The surface that the nanobody covered on its target, a KTSC domain-containing protein from the Acinetobacter calcoaceticus/baumannii complex, comprised a helix bearing both charged and hydrophobic side chains, parts of the neighbouring strands, and several loops with acidic residues.

The target sequence was: MQQFQINSELIEAVTYDASSYSLYIHFVDRGVIAFQLISANDVNAFLASQDKDIFLKESLMLNSQFRKSIQTRSSIAKSLFQD

The starting nanobody (VHH) was: QVQLQESGGGLVQAGGSLRLSCAASERISRFTFLGWYRQAPGKEREFVATIKRRGGTYYADSVKGRFTISRDNAKNTVYLQMNSLKPEDTAVYYCAASEFINYQLYDYWGQGTQVTVSS

The two are predicted to dock like this:
């Protein structure tokens, strides 16, 4: 599992689990959204974007190809501290 | 119910300037993104500019350096200053606002204002 610090207006950090194709967006207000069916190429496009908040809106939230779920704080804390 | 109304469109010669306004029925400080999109005949709607709640701005490459988004929270109004206008800027311009409610994204759209740039 890889973690990337973003520190944008909306996003504190993201984590990517390549084994499950899951991208976790950690918001600055401590909420988390998980996106499923995310490839490494999709993560690279996000990281290369000029504005991660706009990419989140236009390319992730509005893209019906990815499955989304809202995560609880406890499930995310457990995921981040495993292994 | 969020309502957005654009104004300030019209006919202008190439090289000219226009300022678009978008009046909101709700306090604009509520929205995560306030922005402008445009749609030319026969083309898909495209992103133009956004201003984020804390003031960060982002522009499409085609307008960067020529267009400036701004807002006035007291007037509940978002602006797009368009300078050095070109015929390819001809489009209907839409104001948009976006917010997260329970981490779901909601978009609200204005009715559009026509901008026509003559050569």

Every structure and every change in binding came from prediction, with nothing measured experimentally. Residues are numbered sequentially along each chain, without an antibody numbering scheme. Each design was made from, and compared with, the best one so far, called the parent.

The first design, Lys52→Ser/Asn102→Tyr, ranked far lower than the starting nanobody. In that parent, Lys52 of CDR2 formed salt bridges with target Asp51 and Asp53, whereas Asn102 of CDR3 only grazed target Ile70. The variant could not be placed reliably on the target. Loss of the charge pairing was a plausible cause, although this design alone could not separate the swaps.

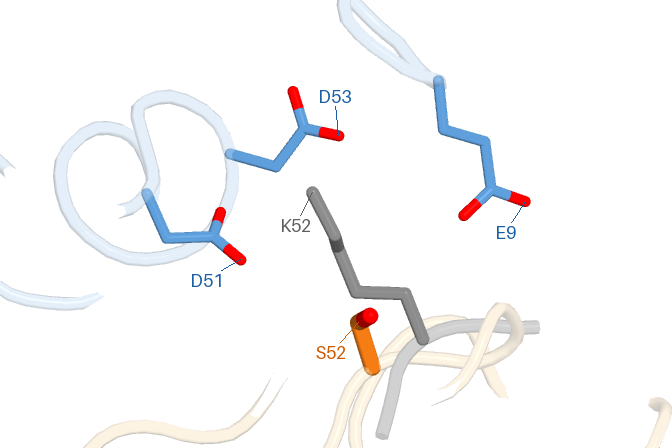
Lys52→Ser is shown near target Glu9, Asp51 and Asp53, with the old side chain gray, the new one orange and target residues blue. These views use one predicted model apiece and draw its polar contacts as dashes; a bond that most other predictions lack is treated as absent in the text.

Lys52→Ala/Arg53→Glu/Tyr58→Val, all in CDR2, was predicted to bind far more weakly. Binder Arg53 had made a backbone hydrogen bond to target Glu9, and binder Tyr58 had rested against target Asp51 and Ile54. No dependable complex emerged, perhaps because the loop lost two positive charges and gained a negative one beside an acidic surface.

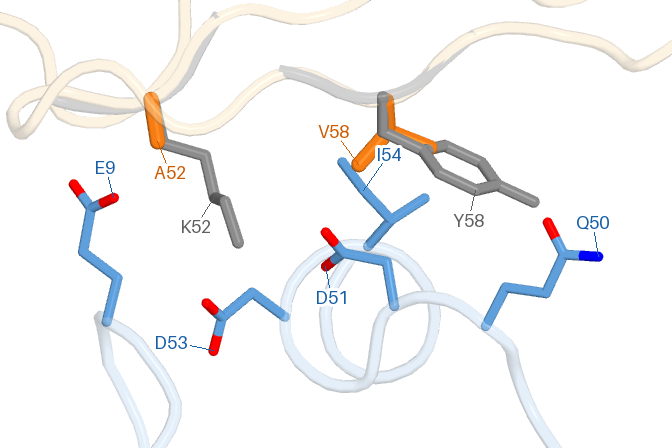
Lys52→Ala and Tyr58→Val are overlaid on the parent's pose, near target Asp51, Asp53 and Ile54.

With Lys52→Ser alone, computed binding went down sharply. The binding mode again became uncertain, so this swap was sufficient to upset the starting design. Serine is short and neutral, and this parent apparently relied on lysine reaching both target aspartates.

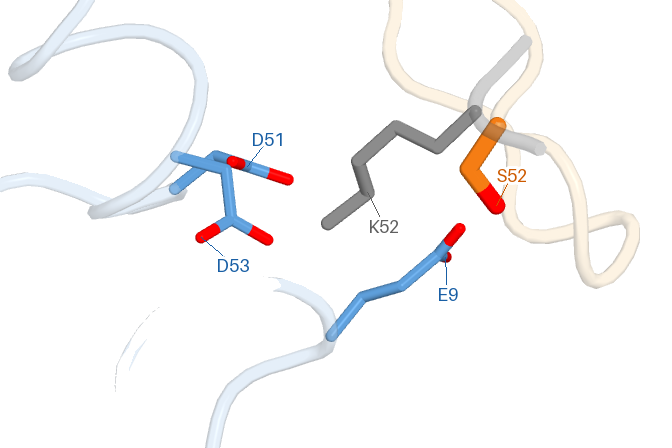
Lys52→Ser is laid onto the parent's pose beside target Glu9, Asp51 and Asp53.

Thr50→Ala/Lys52→Ser scored far below the parent. Thr50 of CDR2 had lain against target Ile54. Trimming it did not make up for the missing lysine, and the model was too uncertain for new contacts to be read.

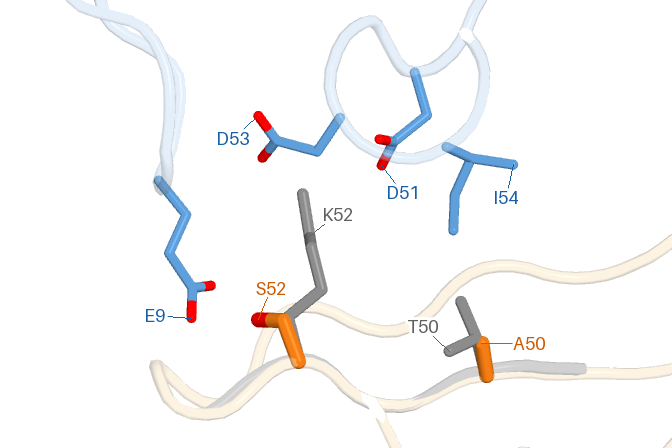
Lys52→Ser and Thr50→Ala appear in the parent's pose with target Asp51, Asp53 and Ile54.

Lys52→Ser/Ser98→Thr was expected to be a much weaker binder. Ser98 of CDR3 had touched target Lys57, and threonine would offer an extra methyl group there. In this setting it did not offset the loss of the binder's lysine, and no credible arrangement was found.

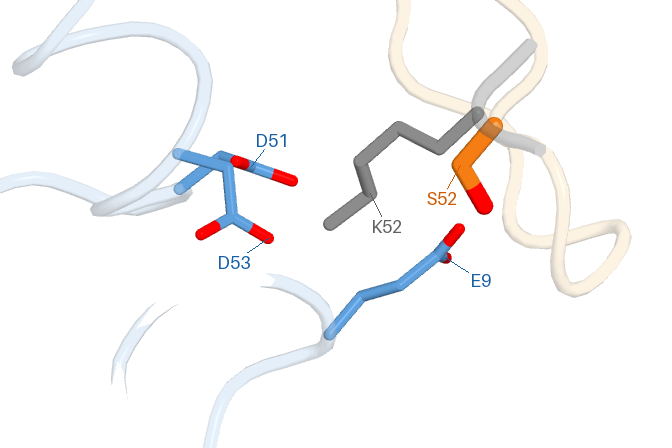
Target Glu9, Asp51 and Asp53 are drawn with Lys52→Ser, superimposed on the parent's pose.

Gln104→Trp, in CDR3, ranked far lower. The glutamine had only brushed target Ile70, yet the variant had no reliable placement. The contacts did not explain this, though the bulky indole may have disturbed the loop's shape.

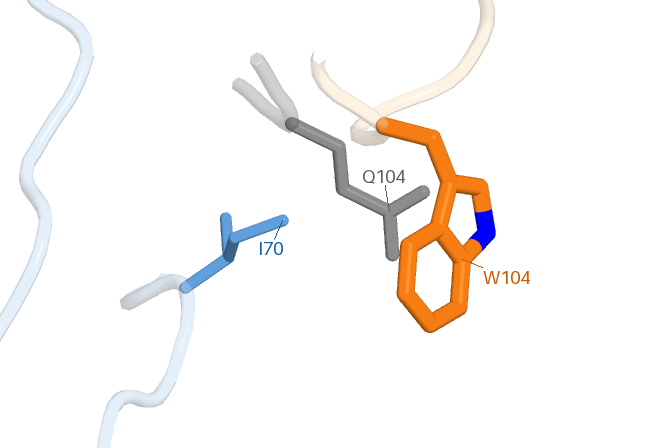
Gln104→Trp is overlaid on the parent's pose near target Ile70.

Leu105→Glu was predicted to bind much more weakly. This CDR3 leucine had nestled against Lys57, Met61 and Leu62 of the target helix, and the variant yielded no trustworthy complex. Burying a carboxylate against methionine and leucine was probably costly, even with a lysine nearby.

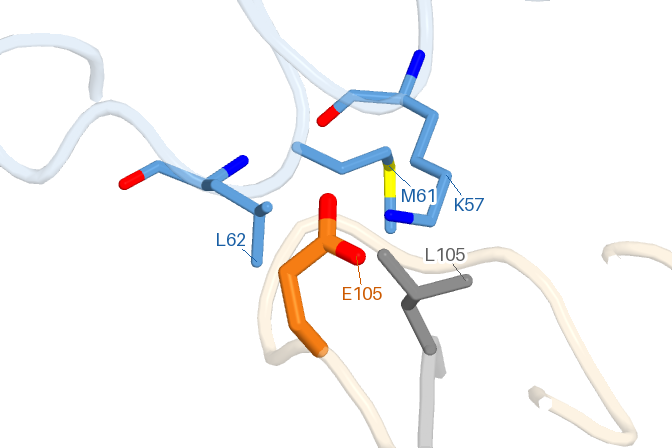
Leu105→Glu is shown in the parent's pose with target Lys57, Met61 and Leu62.

Thr32→Ser/Ser98→Glu/Asn102→Gly scored below the parent. Binder Glu98 gained a salt bridge to target Lys57, but Ser32 in CDR1 lost the threonine's contact with target Leu10, and binder Gly102 merely skimmed target Arg30. The nanobody also shifted, so that its Tyr103 left target Phe27 and Asp29. These losses seemed to outweigh the new charge pair, though no single swap could be blamed.

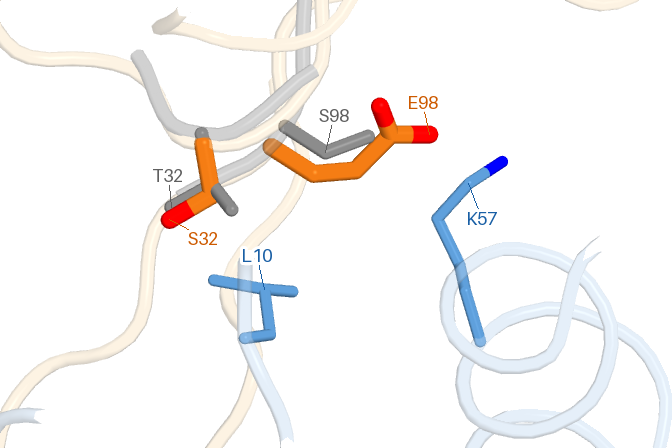
Ser98→Glu and Thr32→Ser are shown with target Leu10 and Lys57.

With Thr50→Trp, computed binding went down. The tryptophan kept the contact with target Ile54, reached target Lys57 and hydrogen-bonded to target Glu58, but the binder's framework Tyr37 lost its hydrogen bond to that lysine. The large ring may have won its contacts by crowding an existing polar network.

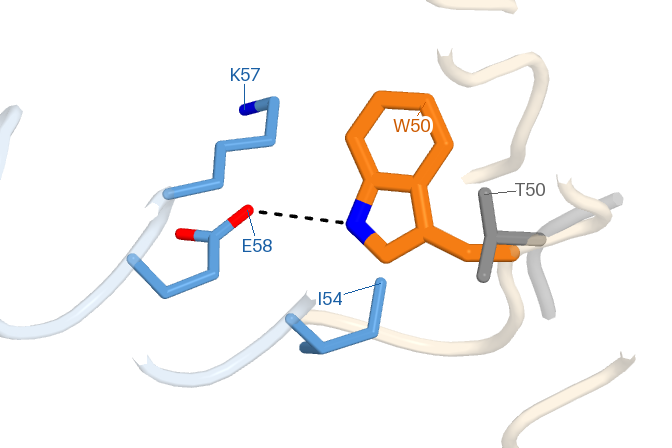
Thr50→Trp is shown beside target Ile54, Lys57 and Glu58.

Thr50→Ala/Tyr58→Gly was predicted to bind more tightly and became the parent. Binder Ala50 still met target Ile54, while Gly58 gave up most of the tyrosine's contact. Elsewhere, framework Phe47 came against target Glu58, and binder Lys52 added packing with target Asp51 and Ile54. Removing bulk may have let this face of the nanobody sit more snugly on the helix, although neither swap could be credited alone.

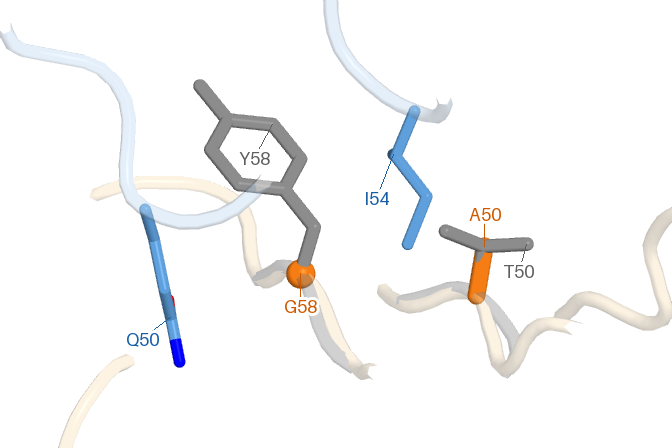
Tyr58→Gly and Thr50→Ala are shown near target Gln50 and Ile54, with the old binder laid onto the new pose.

Gly56→Thr/Phe100→Val ranked lower than this new parent. Phe100 of CDR3 had contacted a hydrophobic patch formed by target Leu10, Phe27 and Met61, where valine, probably too short, made no lasting contact. Position 56 in CDR2 stayed peripheral, but binder Lys52 lost its packing with target Ile54, so either swap could have contributed.

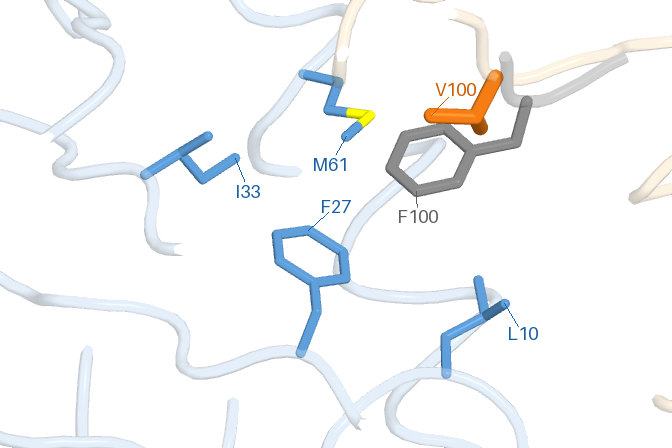
Phe100→Val is shown with target Leu10, Phe27, Ile33 and Met61.

Phe33→Asn, in CDR1, was expected to be a far weaker binder. The phenyl ring had spanned target Leu10, Asp53, Ile54 and Lys57, linking a loop to the helix. A small polar amide presumably could not replace that broad nonpolar surface, and the variant's position was left unresolved.

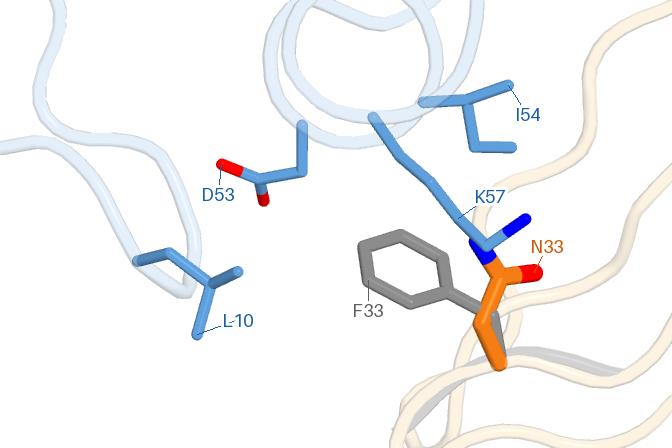
Phe33→Asn is laid onto the parent's pose among target Leu10, Asp53, Ile54 and Lys57.

Phe100→Leu scored above the parent and was carried forward. Leucine kept the contacts with target Phe27 and Met61 but not Leu10, and the binder's Lys64 gained a hydrogen bond to target Gln50. Being one carbon longer than valine, leucine apparently could still reach the patch, although the local contacts did not explain its advantage over phenylalanine.

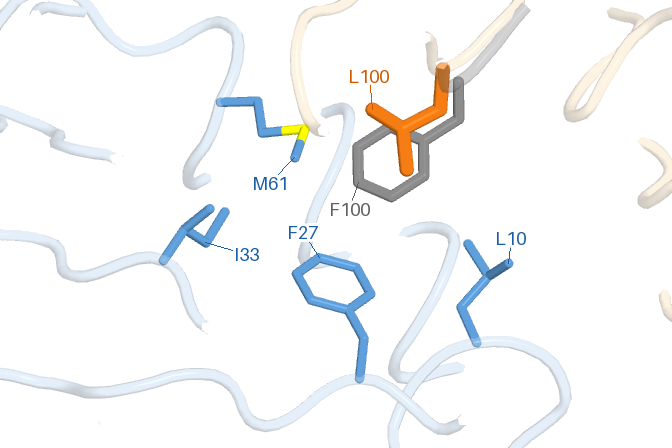
Phe100→Leu is shown with target Leu10, Phe27, Ile33 and Met61.

Lys52→Ser/Ser98→Thr/Leu100→Phe ranked higher and became the parent, reversing the previous swap. Binder Ser52 replaced the salt bridges with a hydrogen bond to target Asp51 and stayed against target Ile54. Binder Thr98 settled onto target Lys57, and the restored Phe100 regained target Leu10. In CDR2, Arg53 formed a salt bridge with target Glu9 and Thr57 a hydrogen bond with target Gln50, while a few contacts lapsed, including that of binder Phe33 with target Leu10.

This sequence differed from the much lower-ranked Lys52→Ser/Ser98→Thr design only by Thr50→Ala/Tyr58→Gly. The smaller neighbours may have allowed serine to approach an aspartate that had previously required the length of lysine.

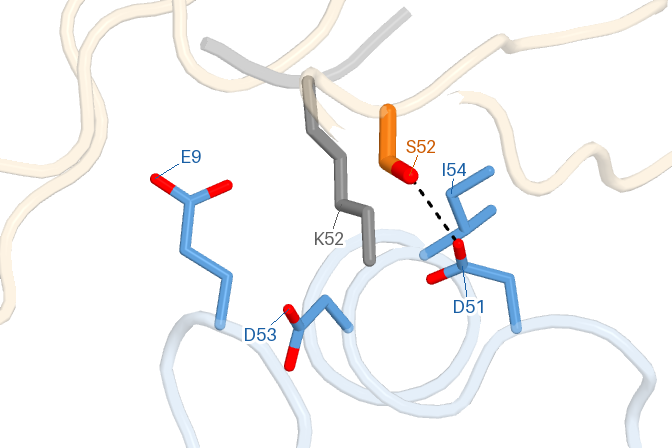
Lys52→Ser is shown with target Glu9, Asp51, Asp53 and Ile54.

Thr57→Leu left computed binding essentially unchanged, and the parent was retained. The hydrogen bond to target Gln50 gave way to glancing contacts with target Gln50, Asp51 and Ile54. That bond was probably worth little, as is common where water competes for polar groups.

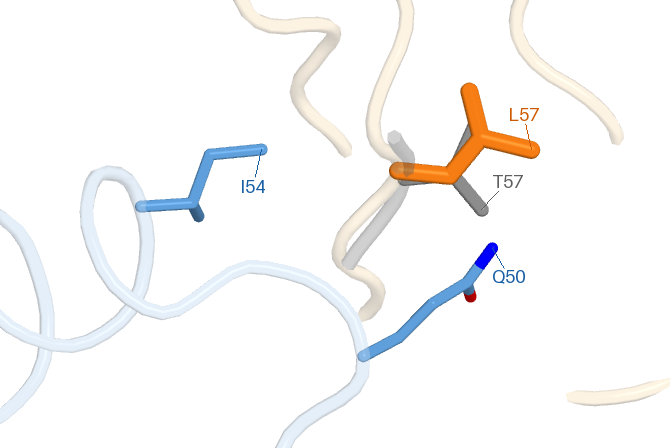
Thr57→Leu is shown near target Gln50 and Ile54.

Gly56→Arg was predicted to bind far more weakly. Arginine lay against target Asp51, which glycine had hardly touched, but formed no salt bridge. Binder Ser52 meanwhile lost both its hydrogen bond to that aspartate and its contact with target Ile54. Despite its complementary charge, the long side chain appeared to spoil the close fit of CDR2.

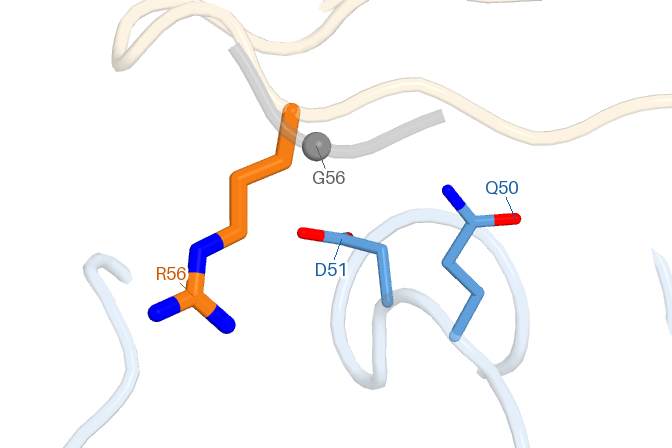
Gly56→Arg is shown beside target Gln50 and Asp51.

Tyr103→His scored far below the parent. This CDR3 tyrosine had lain against target Phe27, Asp29, Gly31, Ile33 and Ile70, hydrogen-bonding to the aspartate and to the glycine backbone. With histidine the nanobody moved, leaving the new residue in faint contact with target Ser75, Ser79 and Gln82. Binder Thr32, Tyr37 and Thr98 also lost interactions, suggesting that the tyrosine anchored the whole pose in a way the smaller ring could not.

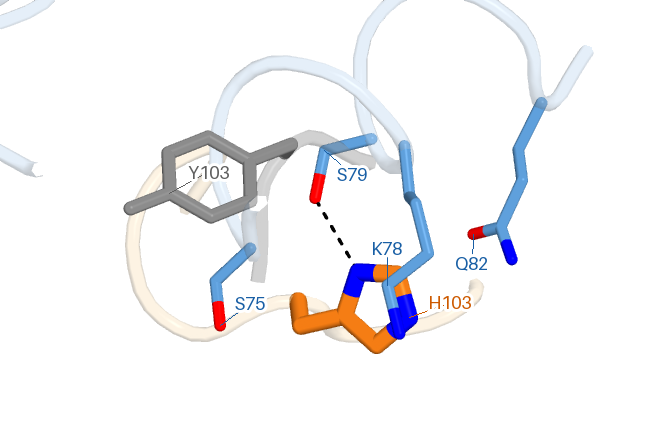
Tyr103→His is shown near target Ser75, Lys78, Ser79 and Gln82, with the old binder laid onto the new pose.

Arg53→Lys/Leu105→Tyr was expected to be a weaker binder. Binder Lys53 did not keep the salt bridge to target Glu9, Tyr105 lost the leucine's contact with target Leu62, and binder Phe100 parted from target Met61. New salt bridges, from binder Arg54 to target Glu9 and binder Asp107 to target Lys57, evidently did not compensate. Poorer hydrophobic packing was one possible cause, but the swaps were not tried separately.

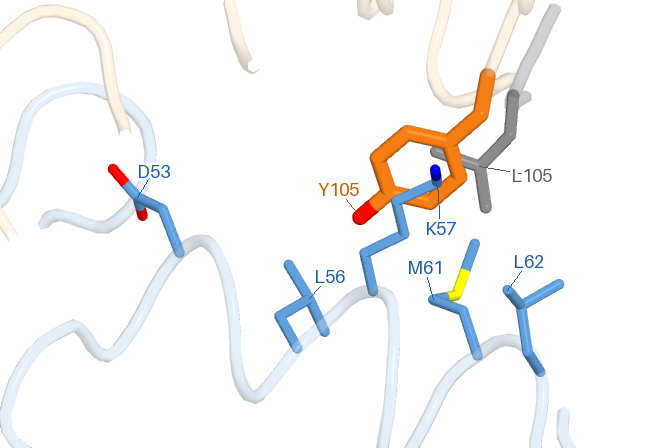
Leu105→Tyr is shown with target Lys57, Met61 and Leu62.

With Gly58→Gln/Thr98→Val/Tyr103→Pro, computed binding went down steeply. Binder Gly58 had scarcely reached target Ile54 and binder Thr98 had rested on target Lys57, but the variant could not be modelled reliably in complex. Proline removed the anchoring ring and hydroxyl and would constrain the CDR3 backbone, making it a likely, though unproven, cause.

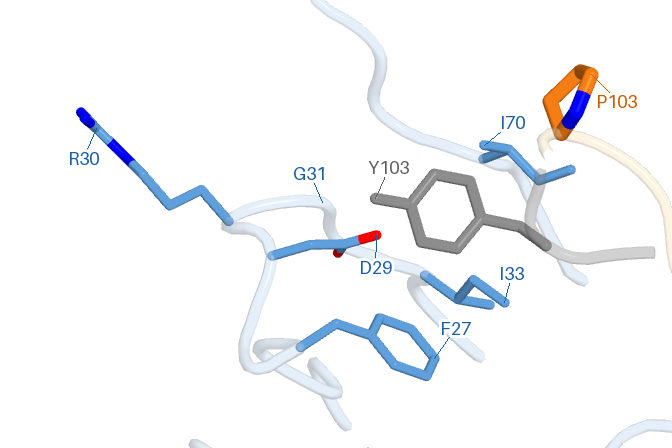
Tyr103→Pro is overlaid on the parent's pose with target Phe27, Asp29, Gly31, Ile33 and Ile70.

The best design overall carried Thr50→Ala/Lys52→Ser/Tyr58→Gly/Ser98→Thr relative to the start. It ranked far higher than the starting nanobody, and its interface was predicted with confidence.

Its sequence was: QVQLQESGGGLVQAGGSLRLSCAASERISRFTFLGWYRQAPGKEREFVAAISRRGGTGYADSVKGRFTISRDNAKNTVYLQMNSLKPEDTAVYYCAATEFINYQLYDYWGQGTQVTVSS

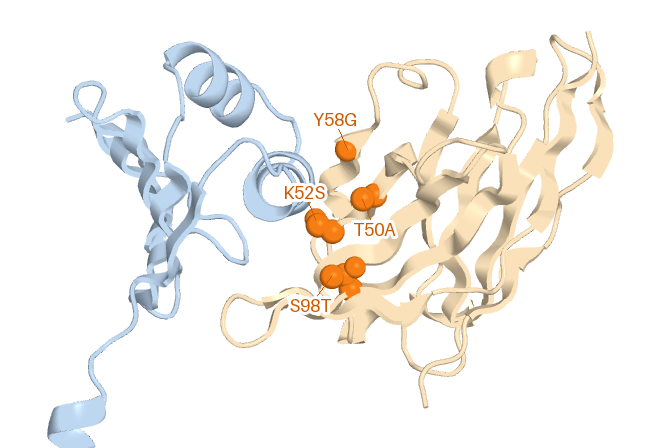
The whole final complex is shown with the target pale blue, the binder pale orange and the side chains that differ from the start as orange spheres.

Taken together, the predictions favoured a binder built on aromatic and hydrophobic anchors: Tyr103 for packing and hydrogen bonding at the target's strands, and Phe33 and Leu105 against its helix. Binder position 100 suited a nonpolar side chain, leucine or phenylalanine, long enough to reach target Phe27 and Met61. Around these, the best design set binder Tyr37 and Thr98 against target Lys57, binder Thr32 against target Leu10, and binder Arg53 against target Glu9.

In CDR2, the predictions favoured small residues at positions 50, 56 and 58, while position 57 accepted threonine or leucine. Binder position 52 called for a partner for target Asp51, which was lysine in the starting context and could be serine in the company of Ala50, Gly58 and Thr98. The changes to avoid in the binder were bulk at positions 50, 56 and 104, and smaller polar or charged residues at the anchors. An added salt bridge or hydrogen bond did not by itself ensure tighter predicted binding.